# Designing a nanobody against a PD-(D/E)XK endonuclease-like protein

The target was a PD-(D/E)XK endonuclease-like domain-containing protein from Sphingomonas sanguinis, and the sequence used may cover just one domain. The binding site spanned strand residues, part of a helix and nearby loops, including the C-terminal tail.

Target sequence: MSNRINRRDEGAERKPRHAANYEVDGTVDPPKGPILIEIKTGISPADVYCGVGQLTVYPLVLADLVGHSKILLLPGIPGPALVTALEGCGVELHSYELKRGRRRATALFTAAFLHRCGVPKGGVRELVAKGLALP

Starting nanobody (VHH, 113 residues): EVQLVESGGGVVQPGGSLRLSCVASRITVRYNSMAWYRQTPGNQRDWLATIAILGNTGYADSVKGRFTVSRDNAKNTVYLQMNSLRPEDTALYYCRDYQKDYWGQGTLVTVSS

Folding the sequences together gives this model.
Amino acid sequence: MSNRINRRDEGAERKPRHAANYEVDGTVDPPKGPILIEIKTGISPADVYCGVGQLTVYPLVLADLVGHSKILLLPGIPGPALVTALEGCGVELHSYELKRGRRRATALFTAAFLHRCGVPKGGVRELVAKGLALP
Amino acid sequence: EVQLVESGGGVVQPGGSLRLSCVASRITVRYNSMAWYRQTPGNQRDWLATIAILGNTGYADSVKGRFTVSRDNAKNTVYLQMNSLRPEDTALYYCRDYQKDYWGQGTLVTVSS
Repeated sequence: MSNRINRRDEGAERKPRHAANYEVDGTVDPPKGPILIEIKTGISPADVYCGVGQLTVYPLVLADLVGHSKILLLPGIPGPALVTALEGCGVELHSYELKRGRRRATALFTAAFLHRCGVPKGGVRELVAKGLALP
Repeated sequence: EVQLVESGGGVVQPGGSLRLSCVASRITVRYNSMAWYRQTPGNQRDWLATIAILGNTGYADSVKGRFTVSRDNAKNTVYLQMNSLRPEDTALYYCRDYQKDYWGQGTLVTVSS
């Protein structure tokens, strides 16, 4: 898919990133269609509200994002009422885990998220088997 | 420092069942993704099953439908329920902690007539 870098504040096509500050969001363009991704470092109501707000507002002000599916990445599962609310807002919730190393933390993404982002099932299975992704 | 102790291995006939346990100390299984692997002589360790912090599980194709990973957070223990065992399941079985990549000592499973 072509990249419209000139018109965006974030990168045009990005995989989920490992980041100590958890400021990364982006887009990916797998075969099923483009995805707008927002990542948060907490599971509080404030984190959810901010993520939904960004996922809702960005396509209204950035025409290139119209029609993107919406994914919110959280480091866990928020309270049940917020999970239900996310479904009602049309936001896909995916969780990730932090693996704390001696020098840096890295993110472990689920097989479902990676596949949703276009990683082939064979590649996803290999990552899970190596302990580099979650089932 | 972290210790993972596997148990429950033994000799069983084909078609039989065993339940393996992995008791953890100095880590909390509630807050760690845990996995089971097995190894036959002369080969690398093969991944079998993983249970993630939120409870989602995954299995290798060779054991899917026959093996089930679970945990008991109160006992700080991870289990591998193995059903419909076959001679090719004979191996040394290990549990693994994803947080610090610790491995247990292994427990031997022998499936033979």

All structures and binding effects described here were predicted by computation, and none was measured in an experiment. Residues are numbered sequentially along each chain, without an antibody numbering scheme.

In the starting model, binder Ser33 in CDR1 and the backbone of Ile53 in CDR2 hydrogen-bonded to target Glu97. Elsewhere in CDR2, Leu54 lay against target Ile77, while binder Thr50 and Asn56 met target Pro135. Framework residues Tyr37 and Trp47 engaged the target helix at Val128 and Ala129, and CDR3 reached both the tail and a strand. This design served as the first lead.

## Trial 1: Y98E and D101G

Together, the CDR3 changes Y98E and D101G were predicted to weaken binding greatly. Binder Tyr98 had rested against target Gly131 and Leu134, and binder Asp101 had formed a salt bridge with target Lys99. The variant could not be placed reliably on the target. A charge beside a nonpolar patch and the loss of an ion pair were both plausible costs, but they could not be separated. The starting design remained the current lead.

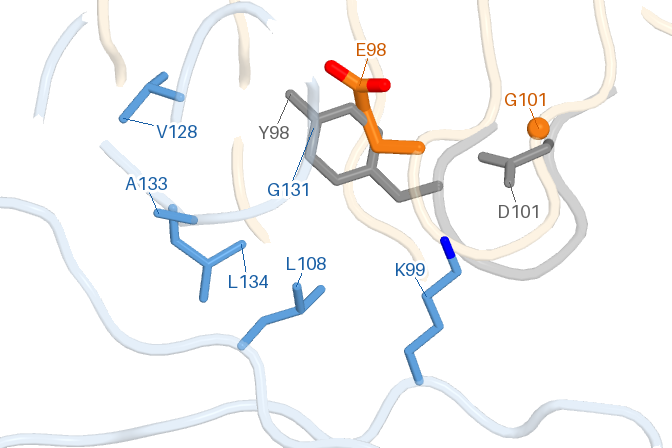
Y98E and D101G are overlaid on the earlier pose, with old side chains gray, new ones orange and target residues, including Lys99, Gly131 and Leu134, blue. In every panel, a dashed line is a polar contact in that particular model; the text counts only contacts that most of the models share.

## Trial 2: I53V

The CDR2 change I53V left predicted binding about the same. Like isoleucine, valine leaned on target Glu97 and hydrogen-bonded to it through the backbone. A main-chain bond can survive a modest trimming of the side chain, which probably explained the tolerance. The change was not kept.

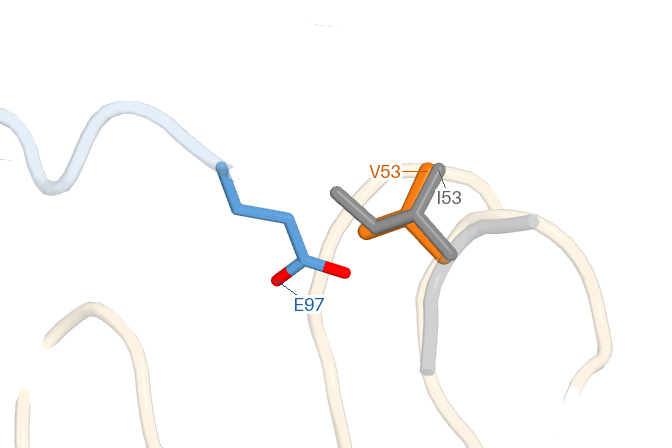
I53V is shown beside target Glu97.

## Trial 3: Y98L and K100N

With Y98L and K100N in CDR3, predicted binding was much stronger. Where tyrosine had packed against target Gly131 and Leu134, leucine only grazed them, along with target Lys99 and Leu108. Binder Lys100 had lacked a steady partner, and its asparagine replacement brushed target Arg100.

The clearest gain lay between the changed positions: binder Gln99 now hydrogen-bonded to target Glu97 and paired backbone to backbone with target Arg100. A smaller residue at 98, or less positive charge near a basic stretch of the target, may have let the loop settle against the strand. Neither change was tested alone, and both passed into the current lead.

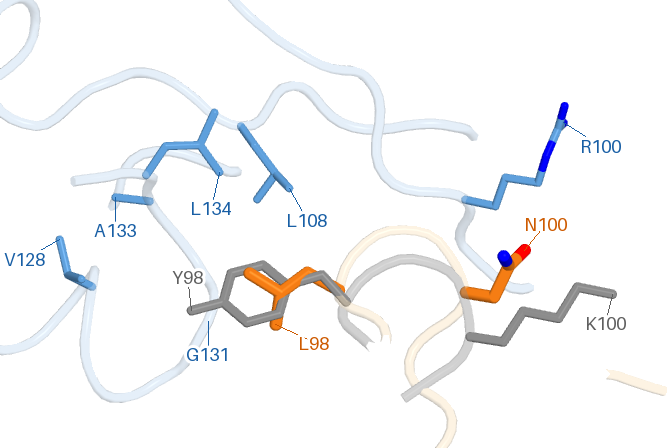
Y98L and K100N appear with target residues including Arg100, Leu108, Gly131 and Leu134.

## Trial 4: S33L

S33L, in CDR1, was predicted to weaken binding sharply. Binder Ser33 had hydrogen-bonded to target Glu97, whereas the leucine variant had no dependable bound position. Leucine is bulkier and has no hydroxyl, so it probably crowded the carboxylate while depriving it of a partner. The current lead kept serine.

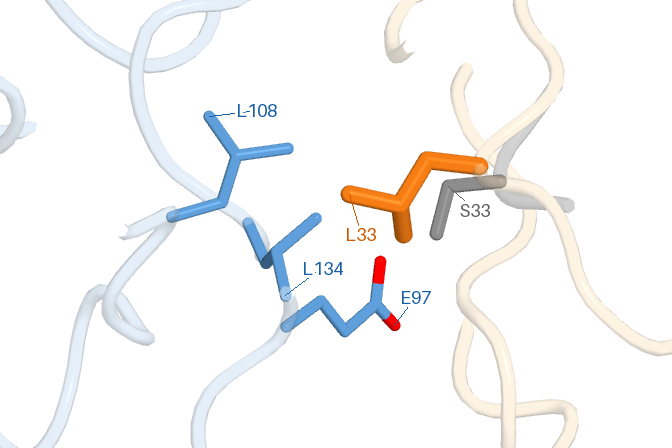
S33L is superimposed on the earlier pose near target Glu97, Leu108 and Leu134.

## Trial 5: I53V and L98P

Combining I53V in CDR2 with L98P in CDR3 made predicted binding far weaker. Binder Ile53 had engaged target Glu97, and binder Leu98 had lightly touched the patch around target Leu134; the new complex was too uncertain to assign contacts. Since I53V had been neutral in an earlier background, proline was the likelier cause. It restricts the backbone and lacks an amide hydrogen, so it may have distorted CDR3. Neither change was retained.

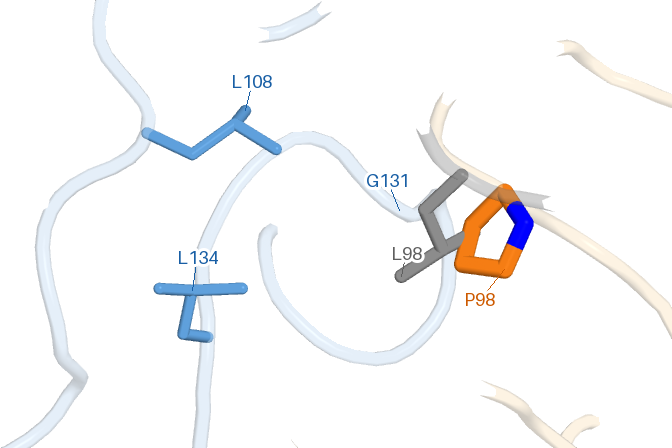
L98P is shown with target Leu108, Gly131 and Leu134.

## Trial 6: Q99N

The CDR3 change Q99N was predicted to strengthen binding. Asparagine preserved glutamine's hydrogen bond to target Glu97 and its backbone pairing with target Arg100, and added a hydrogen bond to the backbone of target Leu98. Being one methylene shorter apparently positioned the same amide group better against the strand. The current lead now carried Y98L, Q99N and K100N.

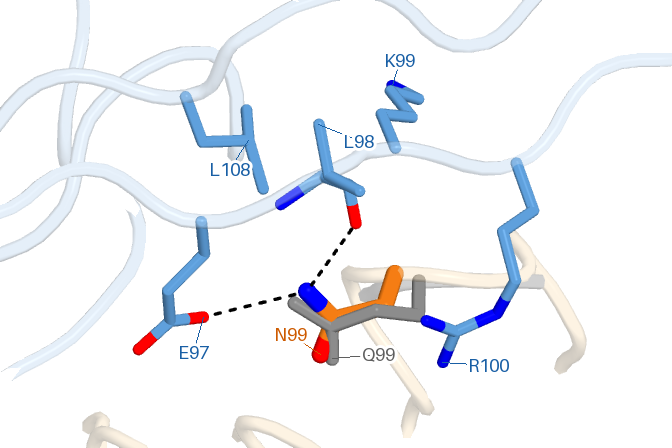
Q99N appears alongside target Glu97, Leu98, Lys99, Arg100 and Leu108.

## Trial 7: N99Q and N100Y

Predicted binding was essentially unchanged by N99Q and N100Y in CDR3. Restoring glutamine gave up the bond to the backbone of target Leu98, and tyrosine packed against target Arg100 where binder Asn100 had hydrogen-bonded to it. Meanwhile, target Lys99 gained a hydrogen bond with the backbone of binder Leu98, and its packing contact with binder Asp101 became a salt bridge. These gains may have offset the losses. The current lead stayed in place.

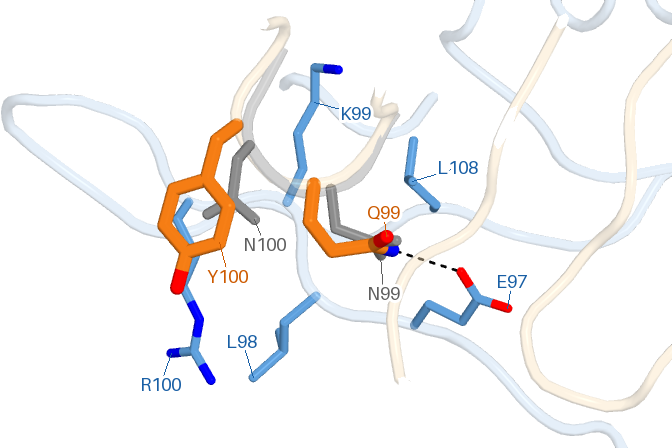
N99Q and N100Y are shown with target Glu97 through Arg100, and Leu108.

## Trial 8: Y31K and N99D

Y31K in CDR1 and N99D in CDR3 gave much weaker predicted binding. Binder Tyr31 had made no consistent contact, whereas binder Asn99 had bonded to target Glu97, Leu98 and Arg100. No trustworthy pose emerged for the variant. Aspartate lacks asparagine's side-chain hydrogen-bond donor and would bring negative charge close to target Glu97, making it the more obvious suspect, although Y31K could also have contributed. Both were discarded.

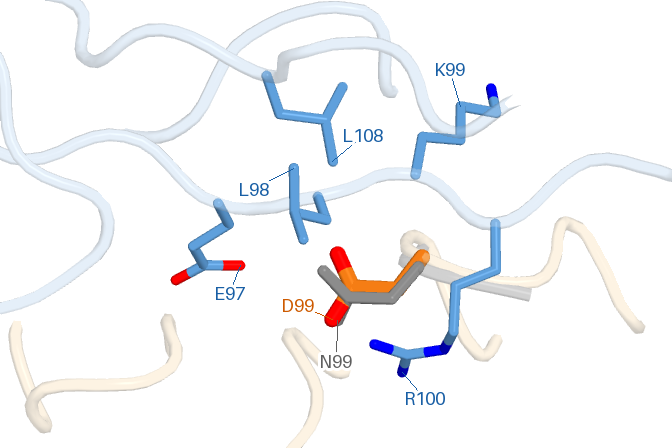
N99D is laid onto the earlier pose among target residues including Glu97, Leu98 and Arg100.

## Trial 9: S33Y

Predicted binding became far weaker with S33Y in CDR1. The serine that had bonded to target Glu97 was gone, and the variant could not be positioned with confidence. Tyrosine also has a hydroxyl, but holds it at the far end of a large ring. Taken with S33L, this suggested that space at position 33 was tight. The current lead was unchanged.

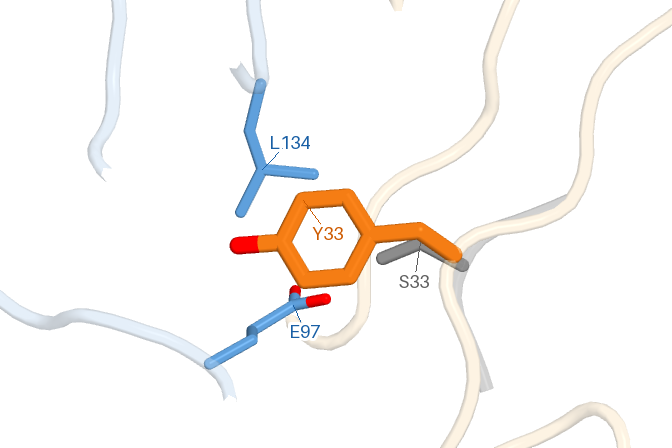
S33Y is overlaid on the earlier pose beside target Glu97 and Leu134.

## Trial 10: S33N and L98I

The pairing of S33N in CDR1 with L98I in CDR3 was predicted to weaken binding severely. Binder Ser33 had bonded to target Glu97 and binder Leu98 had skimmed the patch around target Leu134, but their replacements' contacts could not be established. Asparagine is polar yet larger than serine, consistent with a size limit at 33. Isoleucine branches nearer the backbone than leucine and might also have disturbed CDR3. Neither was carried forward.

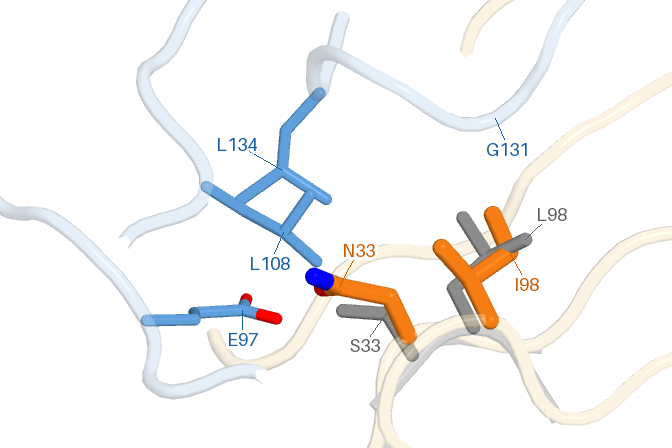
L98I and S33N are placed on the earlier pose with target Glu97, Leu108, Gly131 and Leu134.

## Trial 11: T57V

T57V, in CDR2, made little difference to predicted binding. Threonine and valine have similar shapes, and each made only glancing contact with target Pro135. The hydroxyl therefore seemed to matter little at this edge of the interface. The current lead retained threonine.

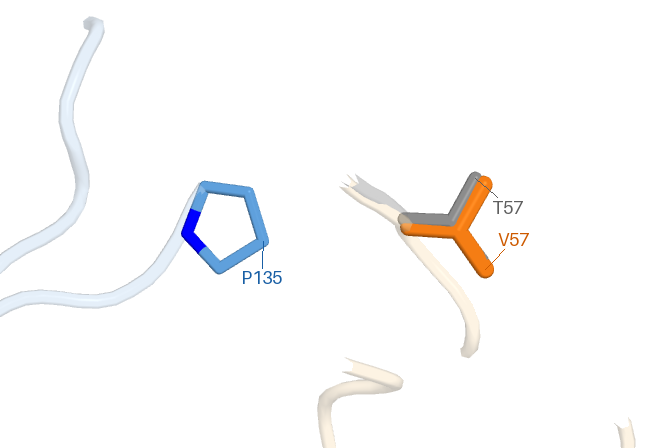
T57V is shown next to target Pro135.

## Trial 12: R96G

R96G, at the base of CDR3, was predicted to weaken binding greatly. Binder Arg96 had hydrogen-bonded to the backbone of target Lys130, despite sitting near the positive charge of target Lys99. Glycine made no lasting contact. The losses also spread: binder Tyr37 lost its bond to the backbone of target Ala129, and binder Asn99 lost its bonds to target Glu97 and Leu98.

Arginine thus appeared to help organize the interface, and glycine's flexibility may have loosened it further. Any relief of charge repulsion seemed too small to compensate, and the current lead kept Arg96.

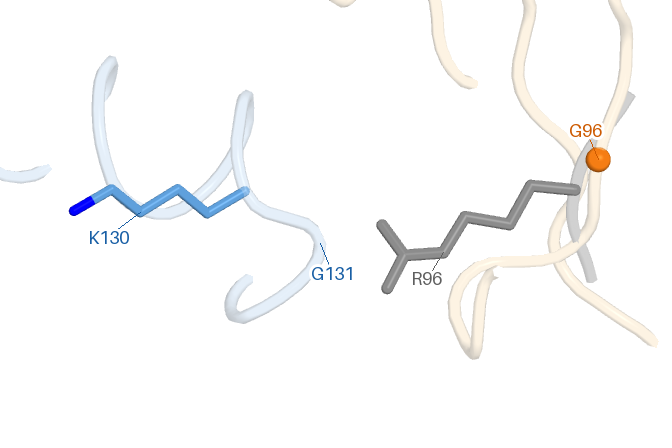
R96G appears with target Lys130 and Gly131.

## Trial 13: D101E

After the CDR3 change D101E, predicted binding stayed about level. In the current lead, binder Asp101 rested against target Lys99, and the longer glutamate formed a salt bridge with it. The cost of shedding water and ordering flexible side chains may have cancelled the benefit of that ion pair. The change was not adopted.

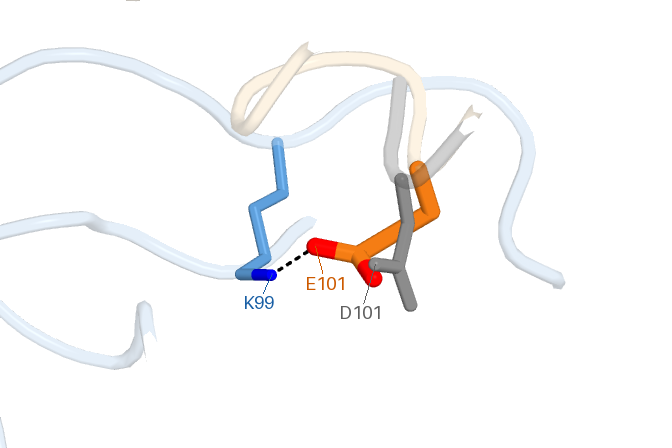
D101E is shown beside target Lys99.

## Trial 14: G58I and R96E

Predicted binding was far weaker with G58I in CDR2 and R96E in CDR3. Binder Gly58 had just reached target Pro135, and binder Arg96 had bonded to the backbone of target Lys130. The variant yielded no reliable complex. Glutamate might seem a good match for nearby target Lys99, but it cannot replace arginine as a donor to a backbone carbonyl. That reading agreed with R96G, though added bulk at 58 could also have been costly. Both changes were dropped.

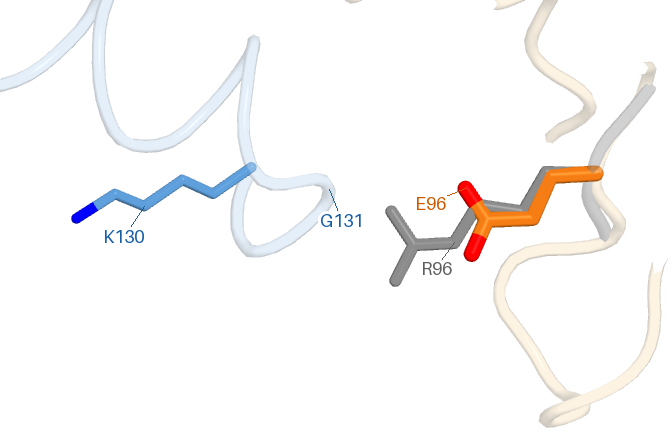
R96E is superimposed on the earlier pose near target Lys130 and Gly131.

## Trial 15: A52Y and L98Y

A52Y in CDR2 and L98Y in CDR3 were together predicted to weaken binding by a wide margin. Binder Ala52 had lightly touched target Glu97, and binder Leu98 the patch around target Leu134; the variant's placement was uncertain. A ring at 52 may have crowded the bonds around target Glu97, while tyrosine at 98, though accommodated in the starting design, may have undone the later CDR3 arrangement. The current lead stood.

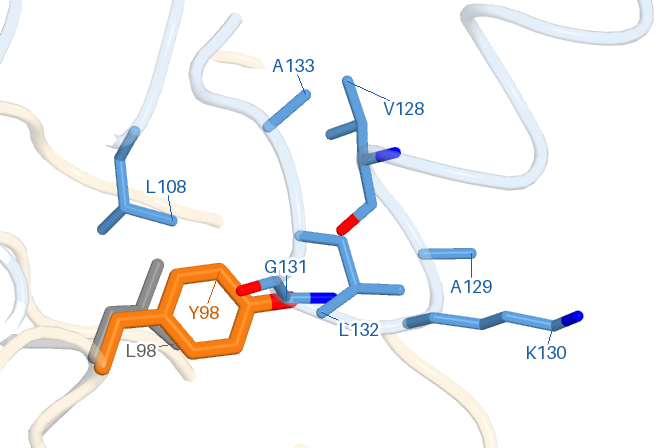
L98Y is overlaid on the earlier pose with target Leu108 and Val128 through Ala133.

## The final design: Y98L, Q99N and K100N

The best design overall came from trial 6. Its predicted binding was much stronger than that of the starting nanobody, and its interface was modelled with confidence.

Final sequence: EVQLVESGGGVVQPGGSLRLSCVASRITVRYNSMAWYRQTPGNQRDWLATIAILGNTGYADSVKGRFTVSRDNAKNTVYLQMNSLRPEDTALYYCRDLNNDYWGQGTLVTVSS

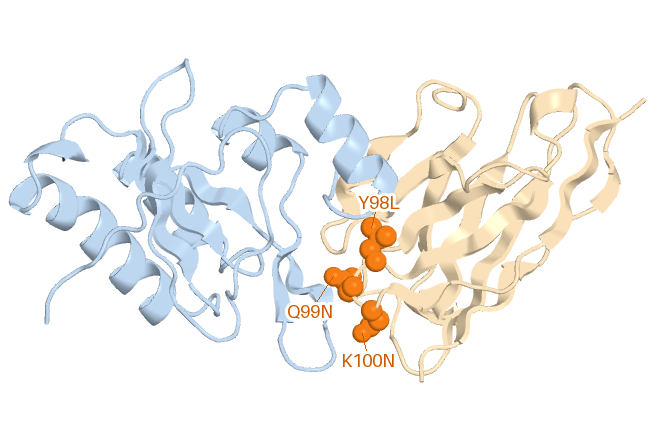
The whole final complex shows the target in pale blue and the binder in pale orange, with side chains that differ from the start as orange spheres.

## What this target wants from a binder

The predictions favored compact hydrogen-bonding groups along the target strand from Glu97 to Arg100. Binder Ser33, Asn99 and the Ile53 backbone converged on target Glu97. Binder Asn99 also bonded to the strand's backbone, while binder Asn32 and Asn100 engaged target Arg100. Leucine at binder position 98 and asparagine at 100 were favored as a pair.

At the target's helix and tail, the predictions favored keeping binder Arg96 as a long hydrogen-bond donor. The binder's aromatic Tyr37 and Trp47 met the helix, its Thr50 and Asn56 held the tail, and its nonpolar Leu54 covered target Ile77, although none of these five was varied. Conservative changes at binder positions 53, 57 and 101 were tolerated without gain.

The clearest things to avoid were bulk at binder position 33 and removal of Arg96. Acidic residues at binder positions 96, 98 or 99, proline at 98, and large residues at 52 or 58 also accompanied much weaker predicted binding, but each was tried only alongside another change, so those cautions remained tentative.